Researcher: What surface of the target, Ferredoxin-6, does this 90-residue minibinder cover?

Target sequence: MPVITFIKSDNSEHQIEVRDGVSLMEAGRDSNMGIEGTCGGSLSCASCHVYFDQADYEKLGVPSEDEADMLDLSFNLTPTSRLGCQIRVSEALSGLRVHIPSDF

Starting binder: PSKREFLRRVLENALRRFRKYINDPRALHRFVMGIHEAFLAIMGNIHLSRSIKRRIYRIGRRLMADEYARHAREIARMATPVIEEILRSL

Modeller: Two binder helices cover the target's acidic helix, Glu65 to Leu73, and loops bearing Ser44, Phe75 and Phe104. All structures and binding effects here are computed estimates awaiting experimental confirmation. Each variant is compared with the baseline, the best design so far.

Researcher: How would isoleucine in place of both Arg17 and Ala41 in the binder change the interaction?

Modeller: It would strengthen it greatly, by prediction, and both carry forward. Position 17 trades salt bridges to target Asp69 and Asp72 for contact with Leu73, while Ile41 reaches target Phe75 as well as Phe104. Together they probably bury more nonpolar surface.

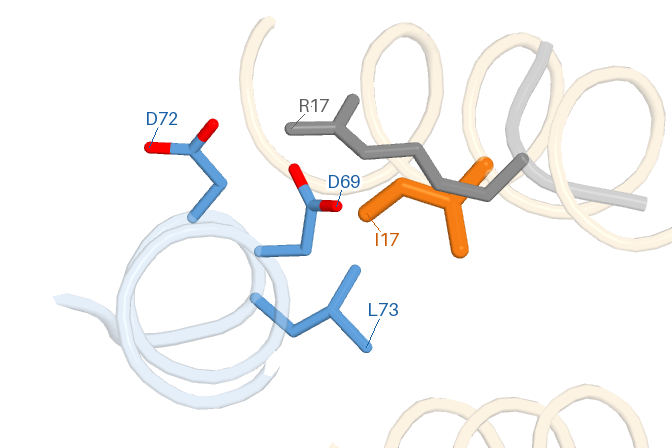
Isoleucine (orange) in place of Arg17 (gray), with target Asp69, Asp72 and Leu73 (blue). Here and below, any dashes link polar atoms that lie close in one sampled model; the text goes by what most predictions agree on, which may be fewer bonds.

Researcher: What happens to binding with glycine in place of Ala14 and histidine in place of Phe31?

Modeller: Predicted binding goes down. His31 still meets target Asp69 and Met70, but binder Gly34 loses its backbone hydrogen bond to target Ser44. Glycine's flexibility or histidine's polarity could be responsible.

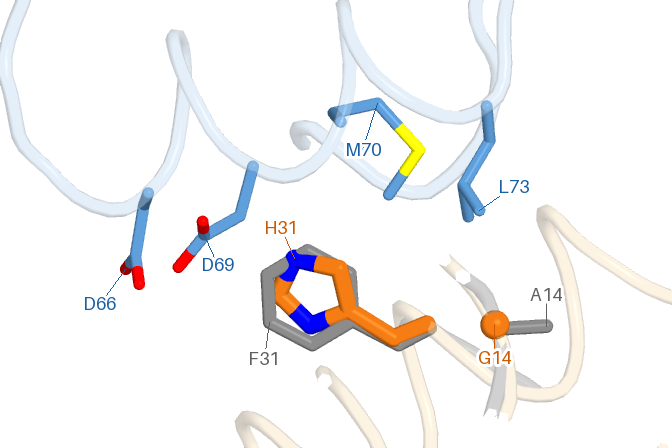
Histidine in place of Phe31 and glycine in place of Ala14, with target Asp69, Met70 and Leu73.

Researcher: With leucine in place of Lys3 and tryptophan in place of Gly34, does the binder attach better?

Modeller: No, it is predicted to attach less well. Leu3 keeps contact with target Phe104. Trp34 touches much more of the target but loses the Ser44 bond, so added contact need not help.

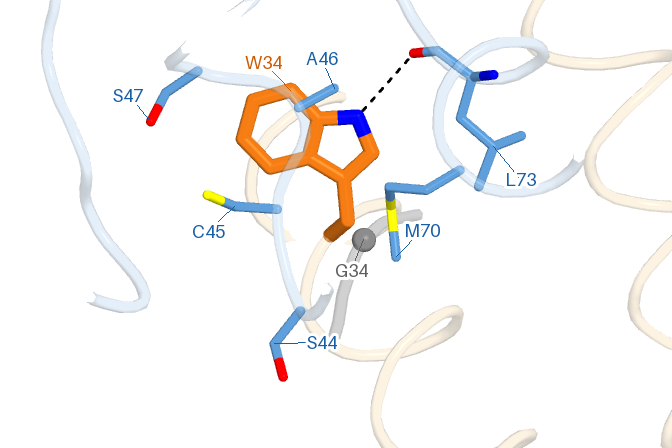
Tryptophan in place of Gly34, with target Ser44, Cys45, Met70 and Leu73.

Researcher: Does aspartate in place of both Asn13 and Glu37 make a poorer binder?

Modeller: Yes, far poorer in prediction, with no reliable placement. In the baseline, Asn13 hydrogen-bonds to target Asp72's backbone and Glu37 touches target Thr38. A new negative charge beside the acidic helix may be repelled.

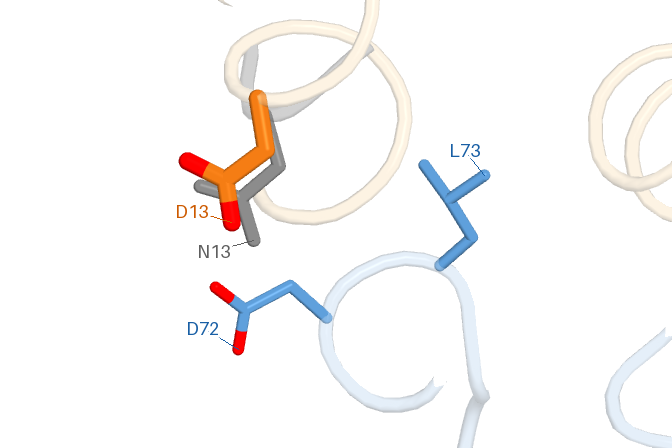
Aspartate in place of Asn13, overlaid on the baseline pose, with target Asp72 and Leu73.

Researcher: Tighter or looser with phenylalanine in place of Tyr21 and isoleucine in place of Ala38?

Modeller: Looser, as modelled. Without its hydroxyl, position 21 cannot hydrogen-bond to target Asp66 and Asp69. That plausibly outweighs Ile38's added contact with target Leu73.

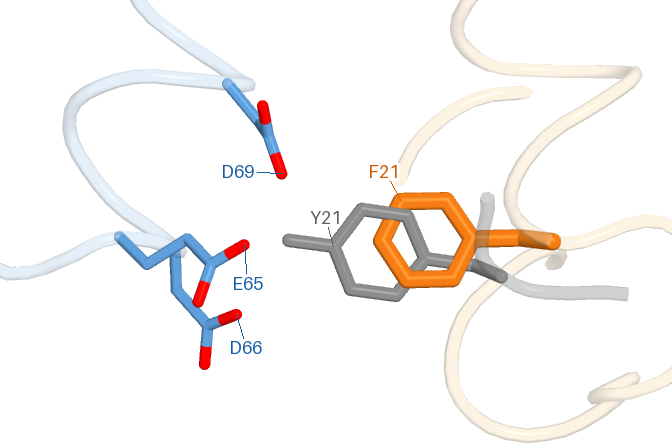
Phenylalanine in place of Tyr21, with target Glu65, Asp66 and Asp69.

Researcher: True or false: isoleucine in place of Phe18, with valine in place of Ala38, strengthens binding.

Modeller: True, predicted binding improves, and both join the baseline. Val38 keeps target Phe75 and, with binder Ile35, gains target Leu73, perhaps filling a small gap. Position 18 has no lasting target contact either way, though it could act indirectly.

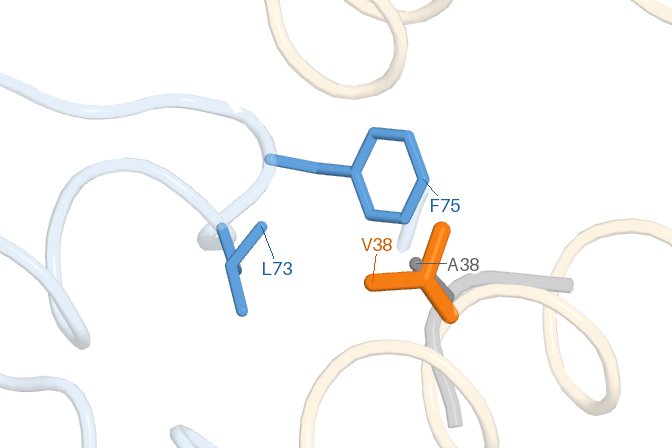
Valine in place of Ala38, with target Leu73 and Phe75.

Researcher: How would glycine in place of Asn13 and isoleucine in place of Gly34 change the interaction?

Modeller: It is expected to weaken greatly. Position 13 loses its hydrogen bond to target Asp72, and position 34 its bond to target Ser44. Ile34's new packing apparently cannot compensate.

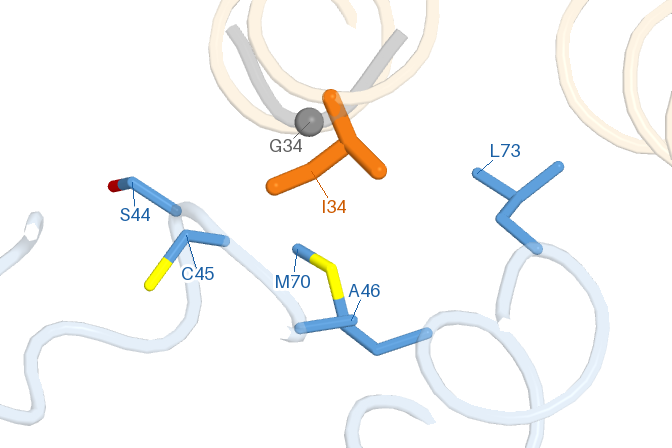
Isoleucine in place of Gly34, with target Ser44, Cys45, Met70 and Leu73.

Researcher: What happens with lysine in place of Asn13 and tryptophan in place of Phe31?

Modeller: Computed binding drops sharply. Lys13 swaps the backbone hydrogen bond for salt bridges to target Asp69 and Asp72, but binder Arg16 loses those same bridges, suggesting competition. Trp31 adds target Leu73, though its bulk may also cost something.

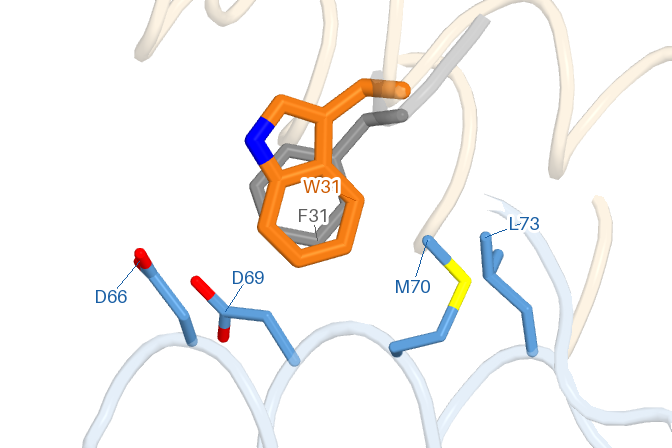
Tryptophan in place of Phe31, with target Asp66, Asp69, Met70 and Leu73.

Researcher: Does the binder attach better with arginine in place of Phe31 and leucine in place of Gly34?

Modeller: No, far less well in prediction. Arg31 pairs with target Asp66 and Asp69, possibly displacing binder Tyr21 and Arg16, which each lose a link there. Leu34 also forfeits the bond to target Ser44.

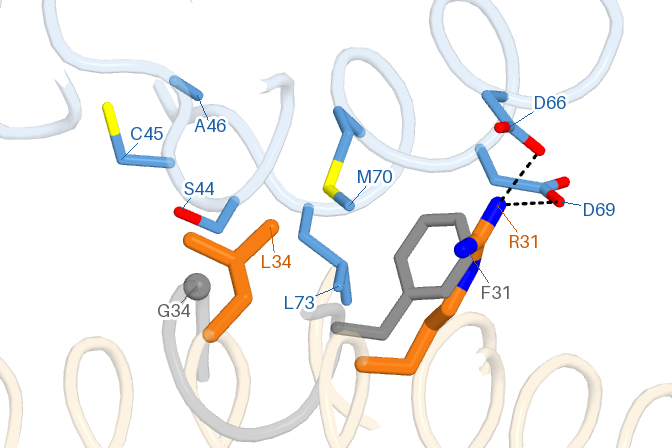
Arginine in place of Phe31 and leucine in place of Gly34, with target Ser44, Asp66 and Asp69.

Researcher: Is the variant with leucine in place of Val10 and tyrosine in place of Val38 a poorer binder?

Modeller: Yes, much poorer as computed. Both positions still meet target Leu73 and Phe75, and Tyr38 adds target Ala46. The contacts don't explain the drop; crowding is one possibility.

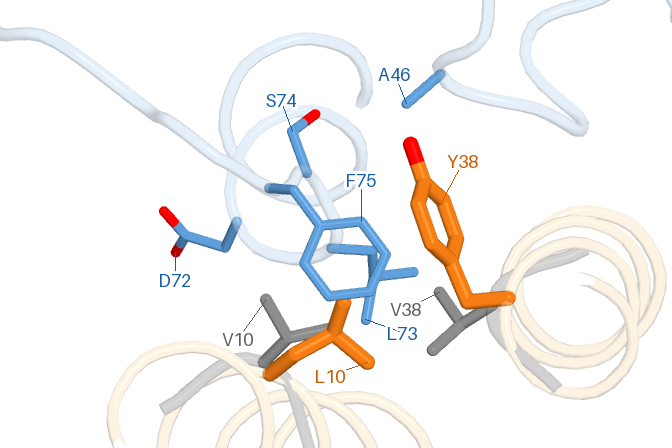
Leucine in place of Val10 and tyrosine in place of Val38, with target Ala46, Leu73 and Phe75.

Researcher: Tighter or looser with glutamine in place of Arg30?

Modeller: Much looser, by prediction. The salt bridge to target Asp66 and hydrogen bond to target Leu43's backbone disappear, the binder shifts, and its Gly34 releases target Ser44. The long, charged arginine seems to anchor both loop and helix.

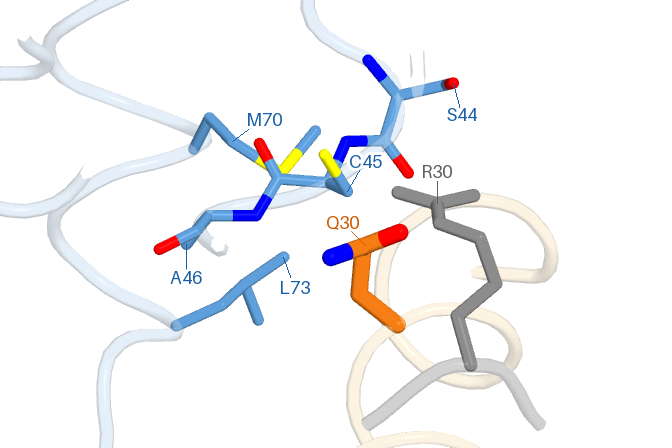
Glutamine in place of Arg30, with the old binder overlaid on the new pose and target Ser44 and Met70.

Researcher: True or false: aspartate in place of Lys20 strengthens binding.

Modeller: False; predicted binding gets far weaker, and no dependable arrangement emerges. Lys20 forms salt bridges with target Glu65 and Asp69, so reversing its charge probably turns attraction into repulsion.

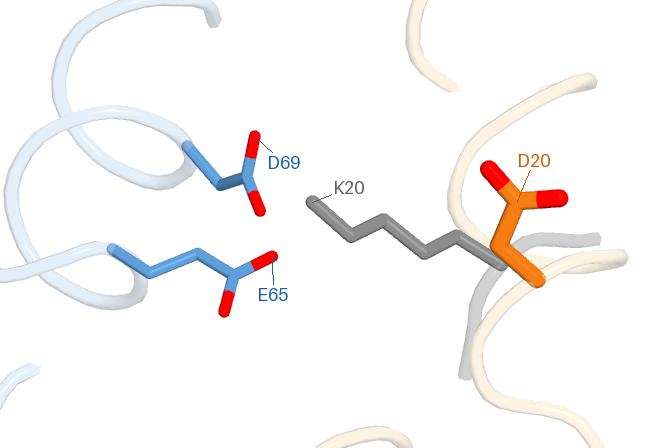
Aspartate in place of Lys20, overlaid on the baseline pose, with target Glu65 and Asp69.

Researcher: How would alanine in place of Leu7 and glycine in place of Ala14 change the interaction?

Modeller: Little change is expected, so the baseline stays. Ala7 nearly loses target Phe75, but binder Phe6 and Ile42 pick it up, perhaps compensating. Glycine's tolerance here hints that histidine mattered more in their earlier pairing.

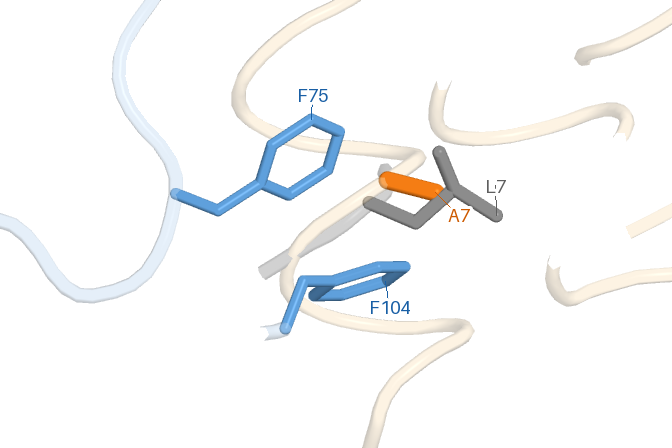
Alanine in place of Leu7, with target Phe75 and Phe104.

Researcher: What happens with glutamine in place of Phe6?

Modeller: Predicted binding goes up, and this becomes the baseline. Phenylalanine merely rests against target Asn76, whereas glutamine hydrogen-bonds to its side chain and backbone and touches target Phe104. Binder Arg9 also gains bonds to the backbone of target Asp72 and Ser74. An amide seems to suit this polar spot.

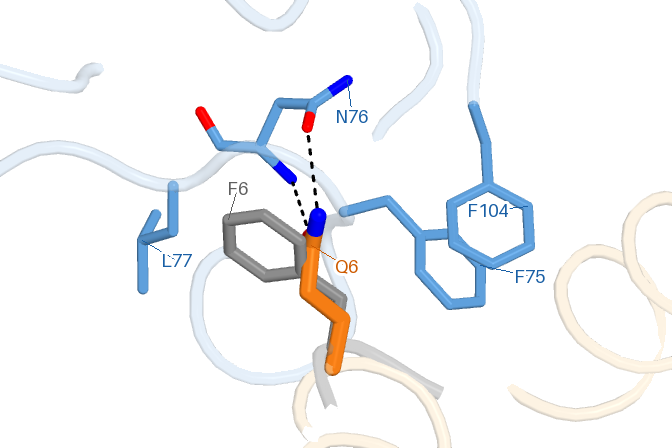
Glutamine in place of Phe6, with target Asn76 and Phe104.

Researcher: Does the binder attach better with just leucine in place of Gly34?

Modeller: No, less well, as modelled. Leucine reaches target Ala46, Met70 and Leu73, but the Ser44 bond goes, as does binder Arg30's bond to target Leu43. A bulky side chain probably holds that loop away.

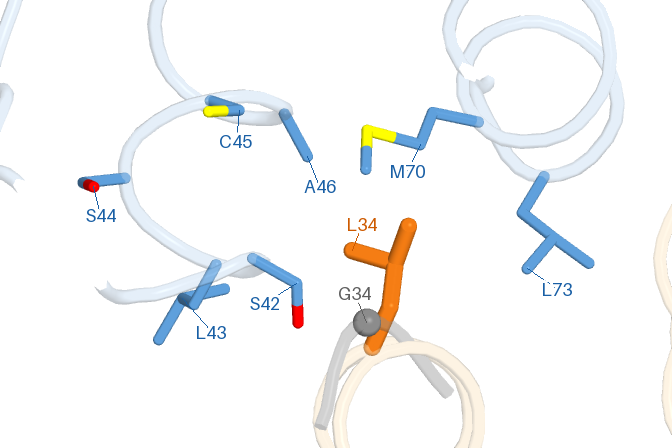
Leucine in place of Gly34, with target Leu43, Ser44, Ala46, Met70 and Leu73.

Researcher: Do tryptophan in place of Arg30 and serine in place of Met33 make a poorer binder?

Modeller: Yes, poorer in prediction. Trp30 hydrogen-bonds to the target backbone at Ser42 and Leu43 but cannot form the Asp66 salt bridge, while the short Ser33 loses touch with target Ser44. Either loss could matter.

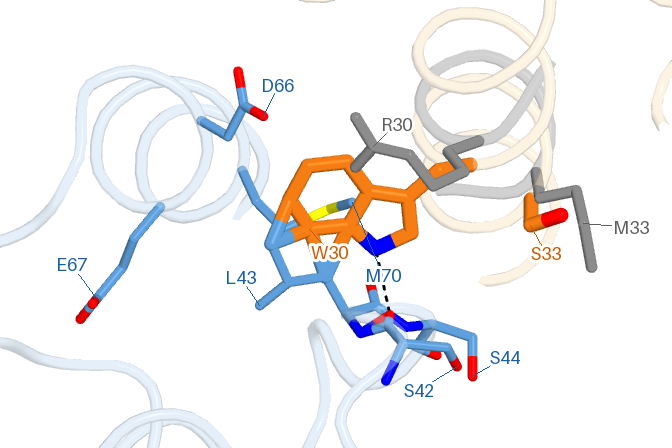
Tryptophan in place of Arg30 and serine in place of Met33, with target Ser42, Leu43, Ser44 and Asp66.

Researcher: Tighter or looser with glutamine in place of Val10 and methionine in place of Gly34?

Modeller: Looser, as computed. Gln10 adds hydrogen bonds to the target backbone at Leu73 and Ser74, but Met34 gives up the target Ser44 bond and binder Val38 leaves target Leu73. The losses apparently dominate.

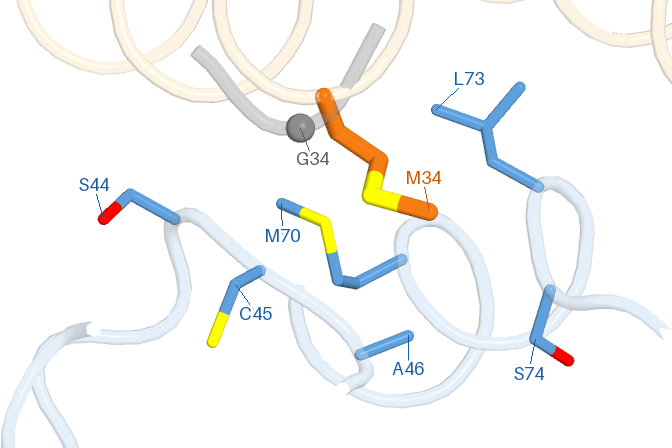
Methionine in place of Gly34, with target Ser44, Cys45, Met70 and Leu73.

Researcher: True or false: glutamate in place of Arg9, with tyrosine in place of Phe31, strengthens binding.

Modeller: False; predicted binding is essentially unchanged, and neither is kept. Glu9 drops arginine's contacts, and Tyr31 hydrogen-bonds to target Asp66 while binder Tyr21 stops doing so. Gains and losses may cancel.

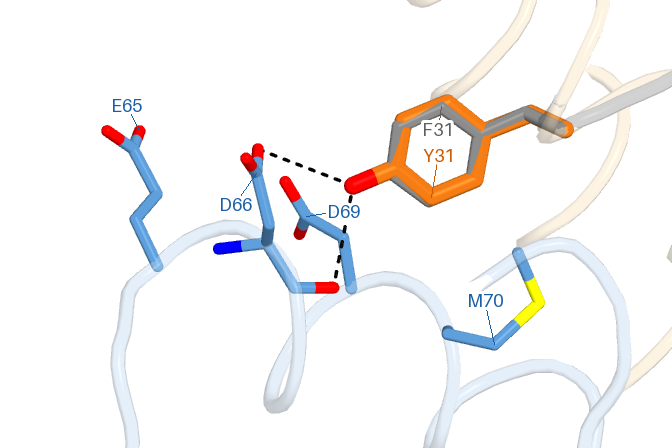
Tyrosine in place of Phe31, with target Asp66, Asp69 and Met70.

Researcher: Which design is best overall?

Modeller: The one carrying Gln6, Ile17, Ile18, Val38 and Ile41. Its interface is confidently modelled, and it is predicted to bind far better than the start.

Final sequence: PSKREQLRRVLENALRIIRKYINDPRALHRFVMGIHEVFLIIMGNIHLSRSIKRRIYRIGRRLMADEYARHAREIARMATPVIEEILRSL

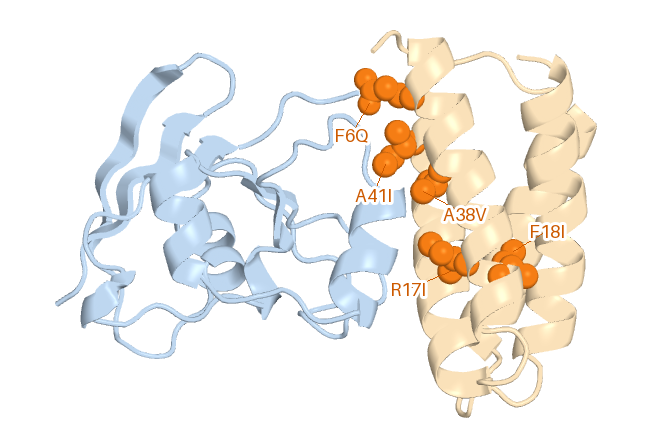
The final complex, with the target pale blue, the binder pale orange and side chains that differ from the start as orange spheres.

Researcher: What does this target want from a binder?

Modeller: The predictions favor positive charge facing the target's acidic helix, most clearly from binder Lys20 and Arg30. They favor glycine at 34, letting the backbone approach target Ser44, and glutamine at 6 beside target Asn76. Single substitutions support those choices.

Paired substitutions suggest, less firmly, keeping binder Asn13 and Tyr21 for hydrogen bonds and phenylalanine or tyrosine at 31. Over target Leu73, Phe75 and Phe104, they point to branched nonpolar side chains: valine at binder positions 10 and 38, isoleucine at 17 and 41.

The predictions disfavor negative charge at binder position 20, losing arginine at 30, bulk at 34, and enlarging 10 and 38 together. They also suggest avoiding new contacts that displace existing salt bridges or backbone hydrogen bonds.